# Designing an antibody Fv against POP5

The target is ribonuclease P/MRP protein subunit POP5 from Taphrinales.

Target sequence: MVRLKNRYILFEVLHPSTEVLSISQRQLVDMLRDEVALNFGKHGSGLLASSLHLKYYSSMTGRGILQADRAHYRLAWAALTYLKLPGQHRVSNEAIGPVIKVLGISGTIRKAEERLISVDQHQLFIQG

Starting Fv, numbered sequentially along each chain: VH: QVQLVQSGAEVKKPGSSVKVSCKASGYQFTIINIHWVRQAPGQGLEWMGVIATFLGAADYNQRFKGRVTITADESTSTAYMELSSLRSEDTAVYYCARMQMPATGLDYWGQGTLVTVSS VL: DIVMTQTPLSLSVTPGQPASISCRSSRSLKRSYSYSVLHWYLQKPGQSPQLLIYKGSPRHIGVPDRFSGSGSGTDFTLKISRVEAEDVGVYYCSQHYQGTLTFGQGTKLEIK

This is the structural model for those sequences.
Amino acid sequence: MVRLKNRYILFEVLHPSTEVLSISQRQLVDMLRDEVALNFGKHGSGLLASSLHLKYYSSMTGRGILQADRAHYRLAWAALTYLKLPGQHRVSNEAIGPVIKVLGISGTIRKAEERLISVDQHQLFIQG
Amino acid sequence: QVQLVQSGAEVKKPGSSVKVSCKASGYQFTIINIHWVRQAPGQGLEWMGVIATFLGAADYNQRFKGRVTITADESTSTAYMELSSLRSEDTAVYYCARMQMPATGLDYWGQGTLVTVSS
Amino acid sequence: DIVMTQTPLSLSVTPGQPASISCRSSRSLKRSYSYSVLHWYLQKPGQSPQLLIYKGSPRHIGVPDRFSGSGSGTDFTLKISRVEAEDVGVYYCSQHYQGTLTFGQGTKLEIK
């Protein structure tokens, strides 16, 4: 039996102001692959070439699930952490504009989806 | 604070090899990339390659393919650049330089290592 | 390979006067909806290179505000508003697109 060994990184794009940043799923993936290449070179890019997938992203909530293989998911995690989104800048060492927060990492897509639903419901409860 | 200390100057014959060391201190070795850049006498800067210490993997300038090997030893926080089949044109000062992750440029450079290739 | 072309290759400036160095890349250095991955270095006589400007315009820590970087895509400029004696050396632009680097030929700055 062949089993895919993946990790699923749940993340959120936070907008601390009224600014609206429209980032398509394709744009986000391109930016993540660029960040991997910048920090980890051609070797790092090759390790994620076939395994890095954005399985889910909602511009409404800013939440997404990034898939990478078990052996190299930390490169994808680092790329999410290092990525500077358009409109982000610093004032007195404080980041202004949209930022990415990693919410958790799961071994299956179902666990990542369940965590996403739980985070969405918690957010609605706090705001409501 | 980061310091990059390189091994001393070397005189080599054509056809031989040289291995230059670059010891990093001041930060965690696994969160930096070590680049190698050389400068022939009176010439500009030429990038040779990089090792991503987190991966233990190197990428090279195509012009040096097959002649340069870049490695790292995490236990000693030391990167190495080995250049084989030396020619007189390889006479240069060899620098190591770090690029912190996230990448922002080569912010700290070693003192340089003069390698002279003469018959 | 991305070719970096600097102009001028040599510059002689009276102290207190401005200086400007151009750098052009053979292809765009702009990342997907992000900054340009171009850096500026100064190599003072007898020293290792030092970082001045990264990602096109932010100054590296400790770099005086008389140094400024501008441009995007393929065309970049380093400006020194008032040249001082300590600014003597060779200036290099460098691209860091897709994890590899190339340098411009260098611009030697001298005091007149």

All structures and binding effects here are computed predictions, not laboratory measurements.

## Trial 1

Q: Heavy-chain A103 rests on target L38 and hydrogen-bonds through its backbone to N39. Light-chain H96 also meets L38, and light-chain Q98 grazes target A37 and K42. Is predicted binding worse after A to R at position 103, H to N at 96 and Q to E at 98?

A: Yes, far worse, so the starting design remains the incumbent. No reliable pose emerges. Arginine may be too long while position 103 lies against the target, but no replacement is isolated.

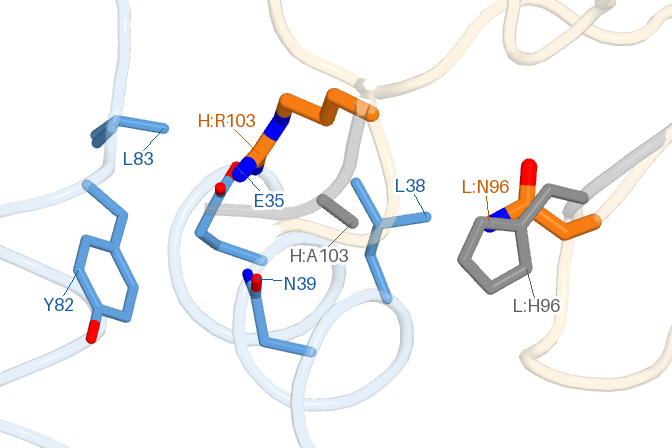
Heavy-chain A to R at 103 and light-chain H to N at 96, overlaid on the earlier pose near target L38 and N39, with old side chains gray, new ones orange and target residues blue. Here and below, any dashes link polar atoms that lie close in one sampled model; the text counts only contacts that most of the models share.

## Trial 2

Q: Heavy-chain A52, in CDR-H2, has no stable target contact. How does A to F at position 52, with the same two light-chain replacements, affect predicted affinity?

A: It increases, and all three are carried forward. F52 lies against target N39, F40, G41 and H43, light-chain E98 forms a salt bridge with target K42, and light-chain N96 only brushes L38. The ring plausibly fills empty space, though the charge pair may also contribute.

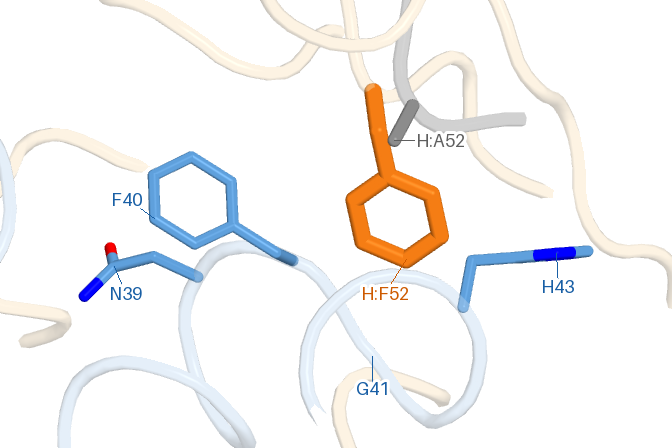
Heavy-chain A to F at 52, with target N39, F40, G41 and H43.

## Trial 3

Q: Heavy-chain T104, in CDR-H3, makes no lasting contact. Is the variant with T to H at position 104 expected to bind less well than the incumbent?

A: No, it is predicted to bind better and becomes the incumbent. H104 makes no lasting contact either, but heavy-chain T30, I31 and M101 now reach target Y82, F40 and A79, respectively. The benefit may come indirectly, through loop shape.

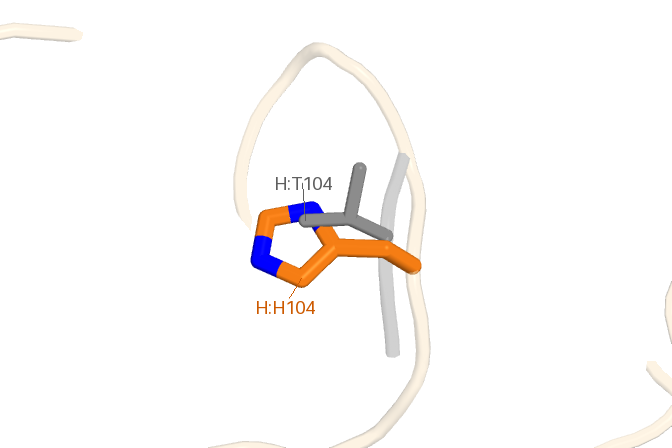
Heavy-chain T to H at 104, with no target residue close enough to draw.

## Trial 4

Q: Heavy-chain T30 touches target Y82, heavy-chain M101 nestles among target E35, N39, F40, A78, A79 and Y82, and light-chain N96 brushes L38. Which way does predicted binding move with T to V at position 30, M to F at 101 and N to W at 96?

A: Sharply downward, and the incumbent stays. The variant has no dependable pose. The larger rings may crowd the interface, though the blame cannot be assigned.

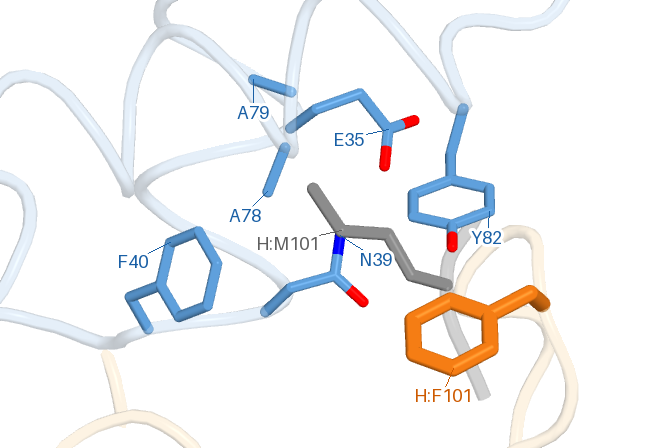
Heavy-chain M to F at 101, overlaid on the earlier pose near target N39, F40 and Y82.

## Trial 5

Q: Heavy-chain A58 hydrogen-bonds through its backbone to target H43. True or false: A to E at position 58 would impair predicted recognition?

A: False; it holds about steady, and the replacement is dropped. E58 keeps the backbone bond, and its side chain apparently adds nothing.

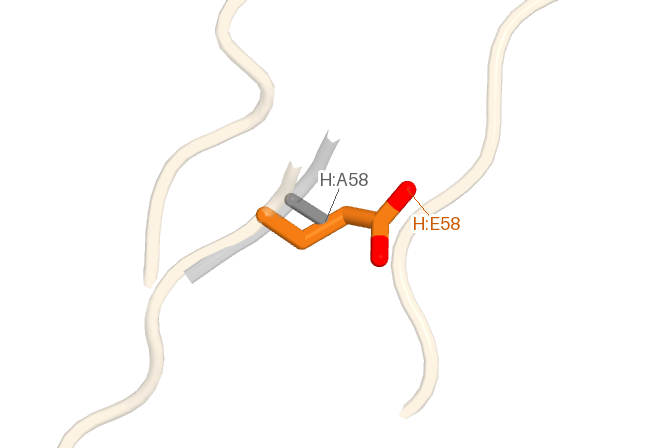
Heavy-chain A to E at 58, with no target residue within drawing range.

## Trial 6

Q: Heavy-chain M99, in CDR-H3, has no persistent target contact. Does M to G at position 99 make a worse predicted binder than the incumbent?

A: Yes, much worse, and it is discarded. G99 makes no contact, while heavy-chain T30 and I31 lose their packing on target Y82, and I31 also leaves F40. Methionine probably supports the loops in a way that flexible glycine cannot.

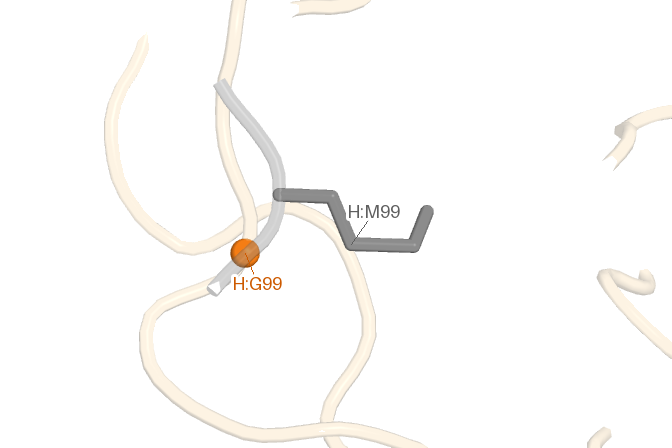
Heavy-chain M to G at 99, with no target residue near enough to show.

## Trial 7

Q: In the heavy chain, L55 sits on target F40 and L75, A58 bonds to H43, and M101 occupies the patch around F40 and Y82. What happens to predicted affinity with L to Y at position 55, A to Y at 58 and M to H at 101?

A: It falls steeply, so the incumbent stands. The pose shifts: Y55 adds target R74 and A78, Y58 loses H43, and H101 leaves F40 while hydrogen-bonding to E35 and the Y82 backbone. These new contacts seem not to repay the disturbed fit.

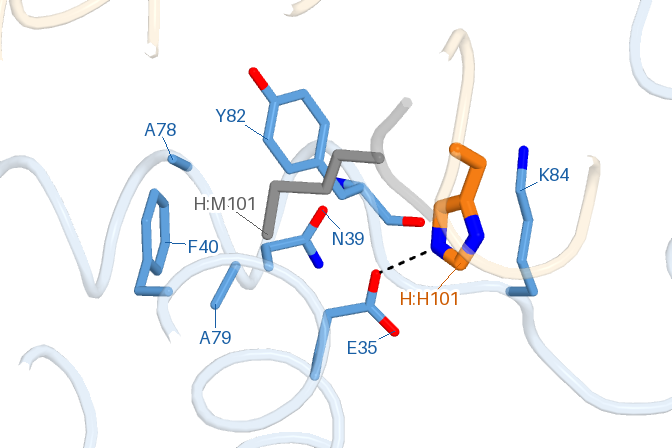
Heavy-chain M to H at 101, with target E35, F40, Y82 and K84.

## Trial 8

Q: Heavy-chain N33 hydrogen-bonds to the target's N39 backbone. Light-chain S32 touches target D30 and bonds to D34, and light-chain E98 pairs with K42. With N to H at position 33, S to D at 32 and E to N at 98, is the variant expected to bind less well?

A: Yes, far less well, and it is rejected. No trustworthy pose is found. An aspartate beside target D30 and D34 is likely repelled, but either other replacement could also break a polar contact.

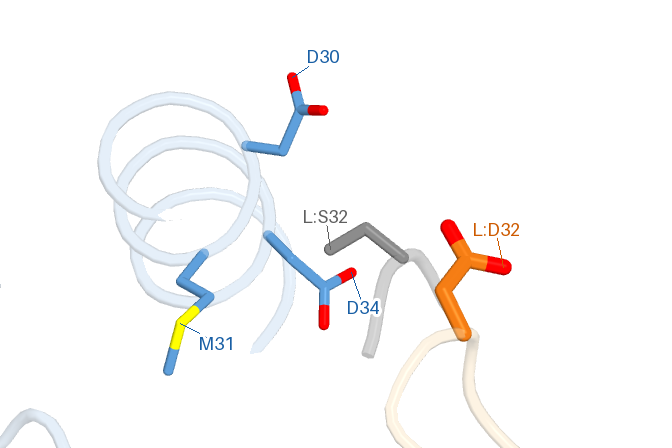
Light-chain S to D at 32, with target D30, M31 and D34.

## Trial 9

Q: Heavy-chain F54 lies against target F40, R74 and L75. In which direction does F to M at position 54 move predicted binding?

A: Neither way appreciably, so the incumbent stays. M54 keeps those partners and adds A78, while some heavy-chain packing elsewhere is lost. The patch seems to accept a hydrophobic side chain with or without a ring.

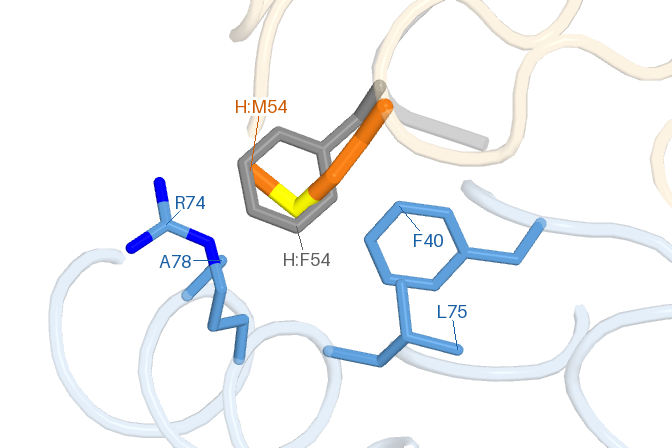
Heavy-chain F to M at 54, with target F40, R74, L75 and A78.

## Trial 10

Q: Heavy-chain F54 and M101 both meet target F40, and heavy-chain P102 skims target E35, N39, Y82 and K84. Would F to M at position 54, M to P at 101 and P to S at 102 impair predicted recognition?

A: No, it improves, and all three enter the incumbent. P101 rests on target Y82 and bonds through its backbone to N39. S102 hydrogen-bonds to the Y82 backbone and touches K84, and heavy-chain H104 now bonds to target E35. Since M54 alone changed little, the likely cause is a CDR-H3 reshaped for hydrogen bonding.

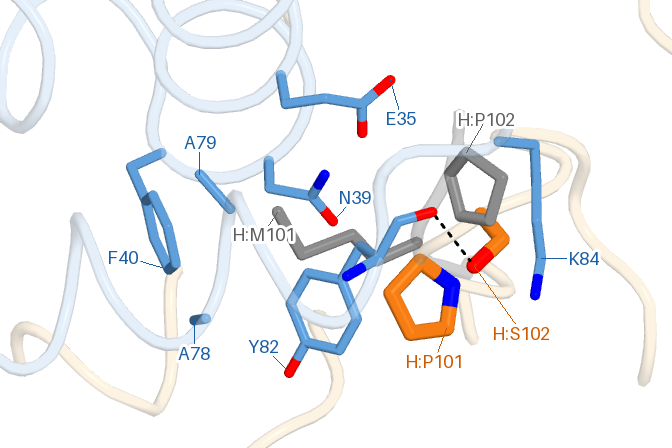
Heavy-chain M to P at 101 and P to S at 102, with target N39, Y82 and K84.

## Trial 11

Q: Light-chain G99, in CDR-L3, grazes target A37 and L38. Is the predicted binder worse than the incumbent after G to S at position 99?

A: No, it is about the same, and the replacement is not kept. S99 has no stable contact, suggesting a peripheral position.

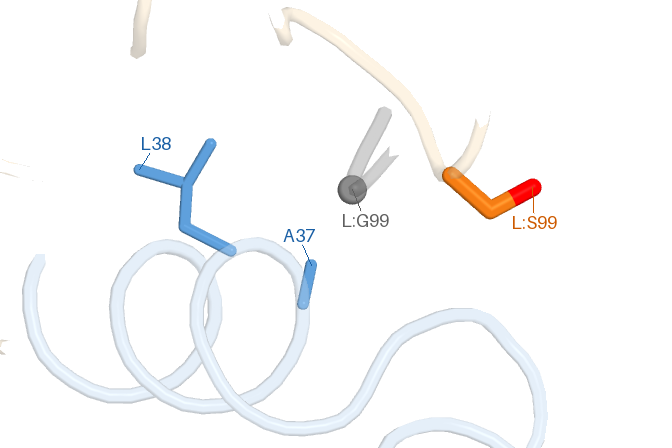
Light-chain G to S at 99, with target A37 and L38.

## Trial 12

Q: In the incumbent, heavy-chain A103 and light-chain G56 lack stable contacts, and light-chain G99 grazes target A37 and L38. How do A to R at position 103, G to V at 56 and G to S at 99 affect predicted affinity?

A: There is no discernible effect, and none is retained. R103 forms a salt bridge with target E94, V56 makes no stable contact, and S99 skims A37, L38 and G41. Unlike in trial 1, arginine is tolerated, perhaps because position 103 no longer presses against the target.

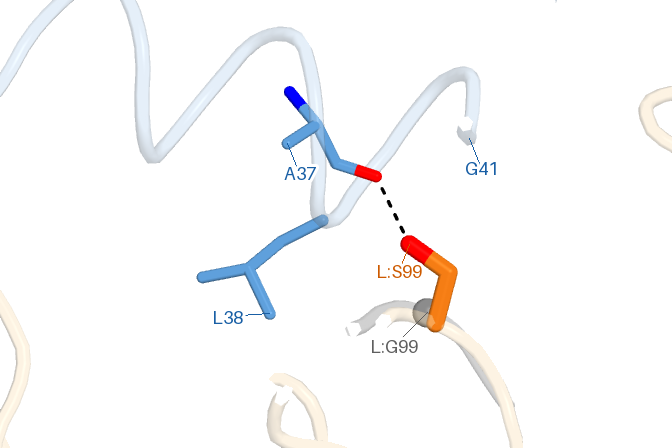
Light-chain G to S at 99, with the old binder overlaid on the new pose near target A37, L38 and G41.

## Trial 13

Q: Heavy-chain Q100 has no lasting target contact. Is the variant with Q to E at position 100 expected to bind less well?

A: No, about as well, and the incumbent remains. E100 also finds no target partner, which probably explains why its charge matters little.

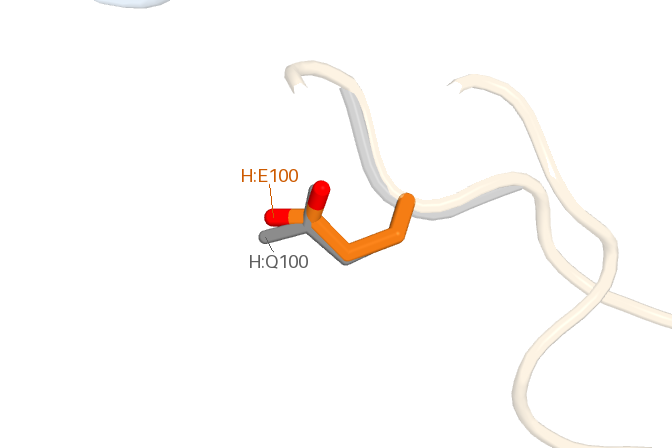
Heavy-chain Q to E at 100, with no target residue close enough to appear.

## Trial 14

Q: Light-chain Y35, in CDR-L1, brushes target E35 and L38. Which way does Y to Q at position 35 shift predicted binding?

A: There is no clear shift, and the tyrosine stays. The glutamine makes no stable contact, so the ring's glancing touches were probably worth little.

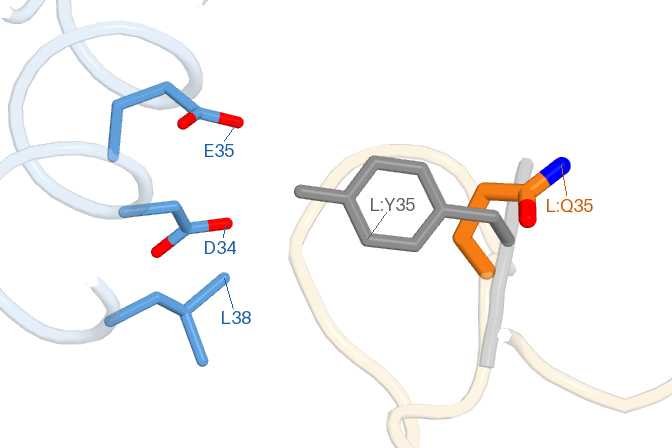
Light-chain Y to Q at 35, with target D34, E35 and L38.

## Trial 15

Q: Heavy-chain I31 bonds through its backbone to target Y82. Light-chain S34 has no stable contact, and light-chain Y35 brushes target E35 and L38. True or false: I to V at position 31, S to T at 34 and Y to M at 35 would impair predicted recognition?

A: False; it stays about level, and the incumbent is kept. V31 preserves the backbone bond and neither new light-chain residue engages the target, so little seems to change.

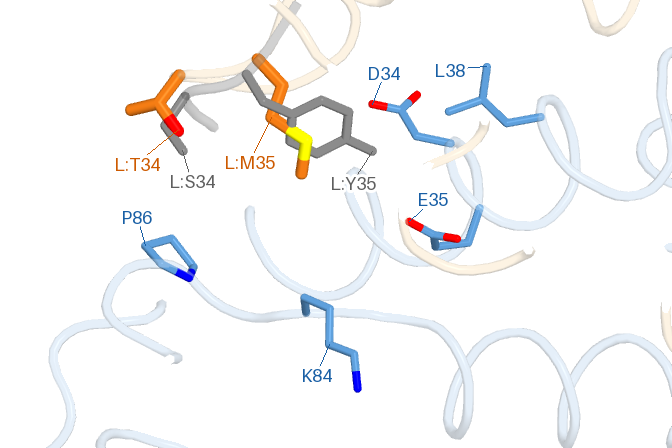
Light-chain Y to M at 35 and S to T at 34, with target D34, E35 and L38.

## What the predictions favor

The best design comes from trial 10 and is predicted to bind far better than the start, with a confidently modelled interface.

Final Fv: VH: QVQLVQSGAEVKKPGSSVKVSCKASGYQFTIINIHWVRQAPGQGLEWMGVIFTMLGAADYNQRFKGRVTITADESTSTAYMELSSLRSEDTAVYYCARMQPSAHGLDYWGQGTLVTVSS VL: DIVMTQTPLSLSVTPGQPASISCRSSRSLKRSYSYSVLHWYLQKPGQSPQLLIYKGSPRHIGVPDRFSGSGSGTDFTLKISRVEAEDVGVYYCSQNYEGTLTFGQGTKLEIK

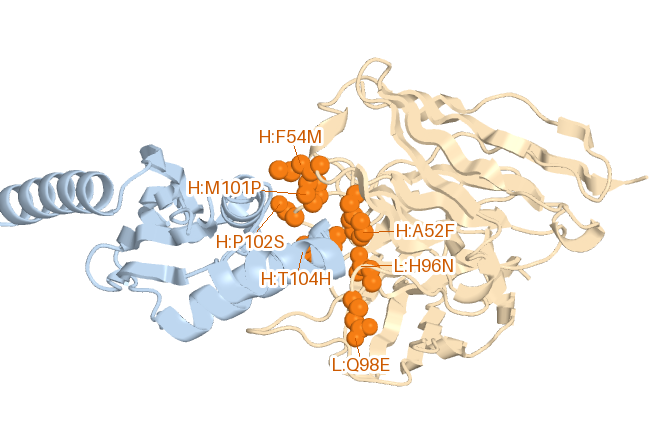
The final complex, with the target pale blue, the binder pale orange and side chains that differ from the start as orange spheres.

The predictions favor hydrophobic heavy-chain residues around target F40, H43 and L75: F52, M or F at 54, and L55. Near target N39 and Y82, they favor compact P101 and hydrogen-bonding S102, alongside heavy-chain N33. Heavy-chain M99 and H104 each matter even before reaching the target, and end up meeting N39 and E35, respectively.

In the light chain, R31 and S32 offer a positive charge and hydrogen bonds to target D34, while Y33 covers Q27, M31 and P86, and V37 covers L38. The salt bridge from light-chain E98 is not among the final design's main contacts.

The clearest thing to avoid is glycine at heavy-chain 99. Rings at heavy-chain 101 and an acid at light-chain 32 are also suspect, though each is tested only alongside other replacements.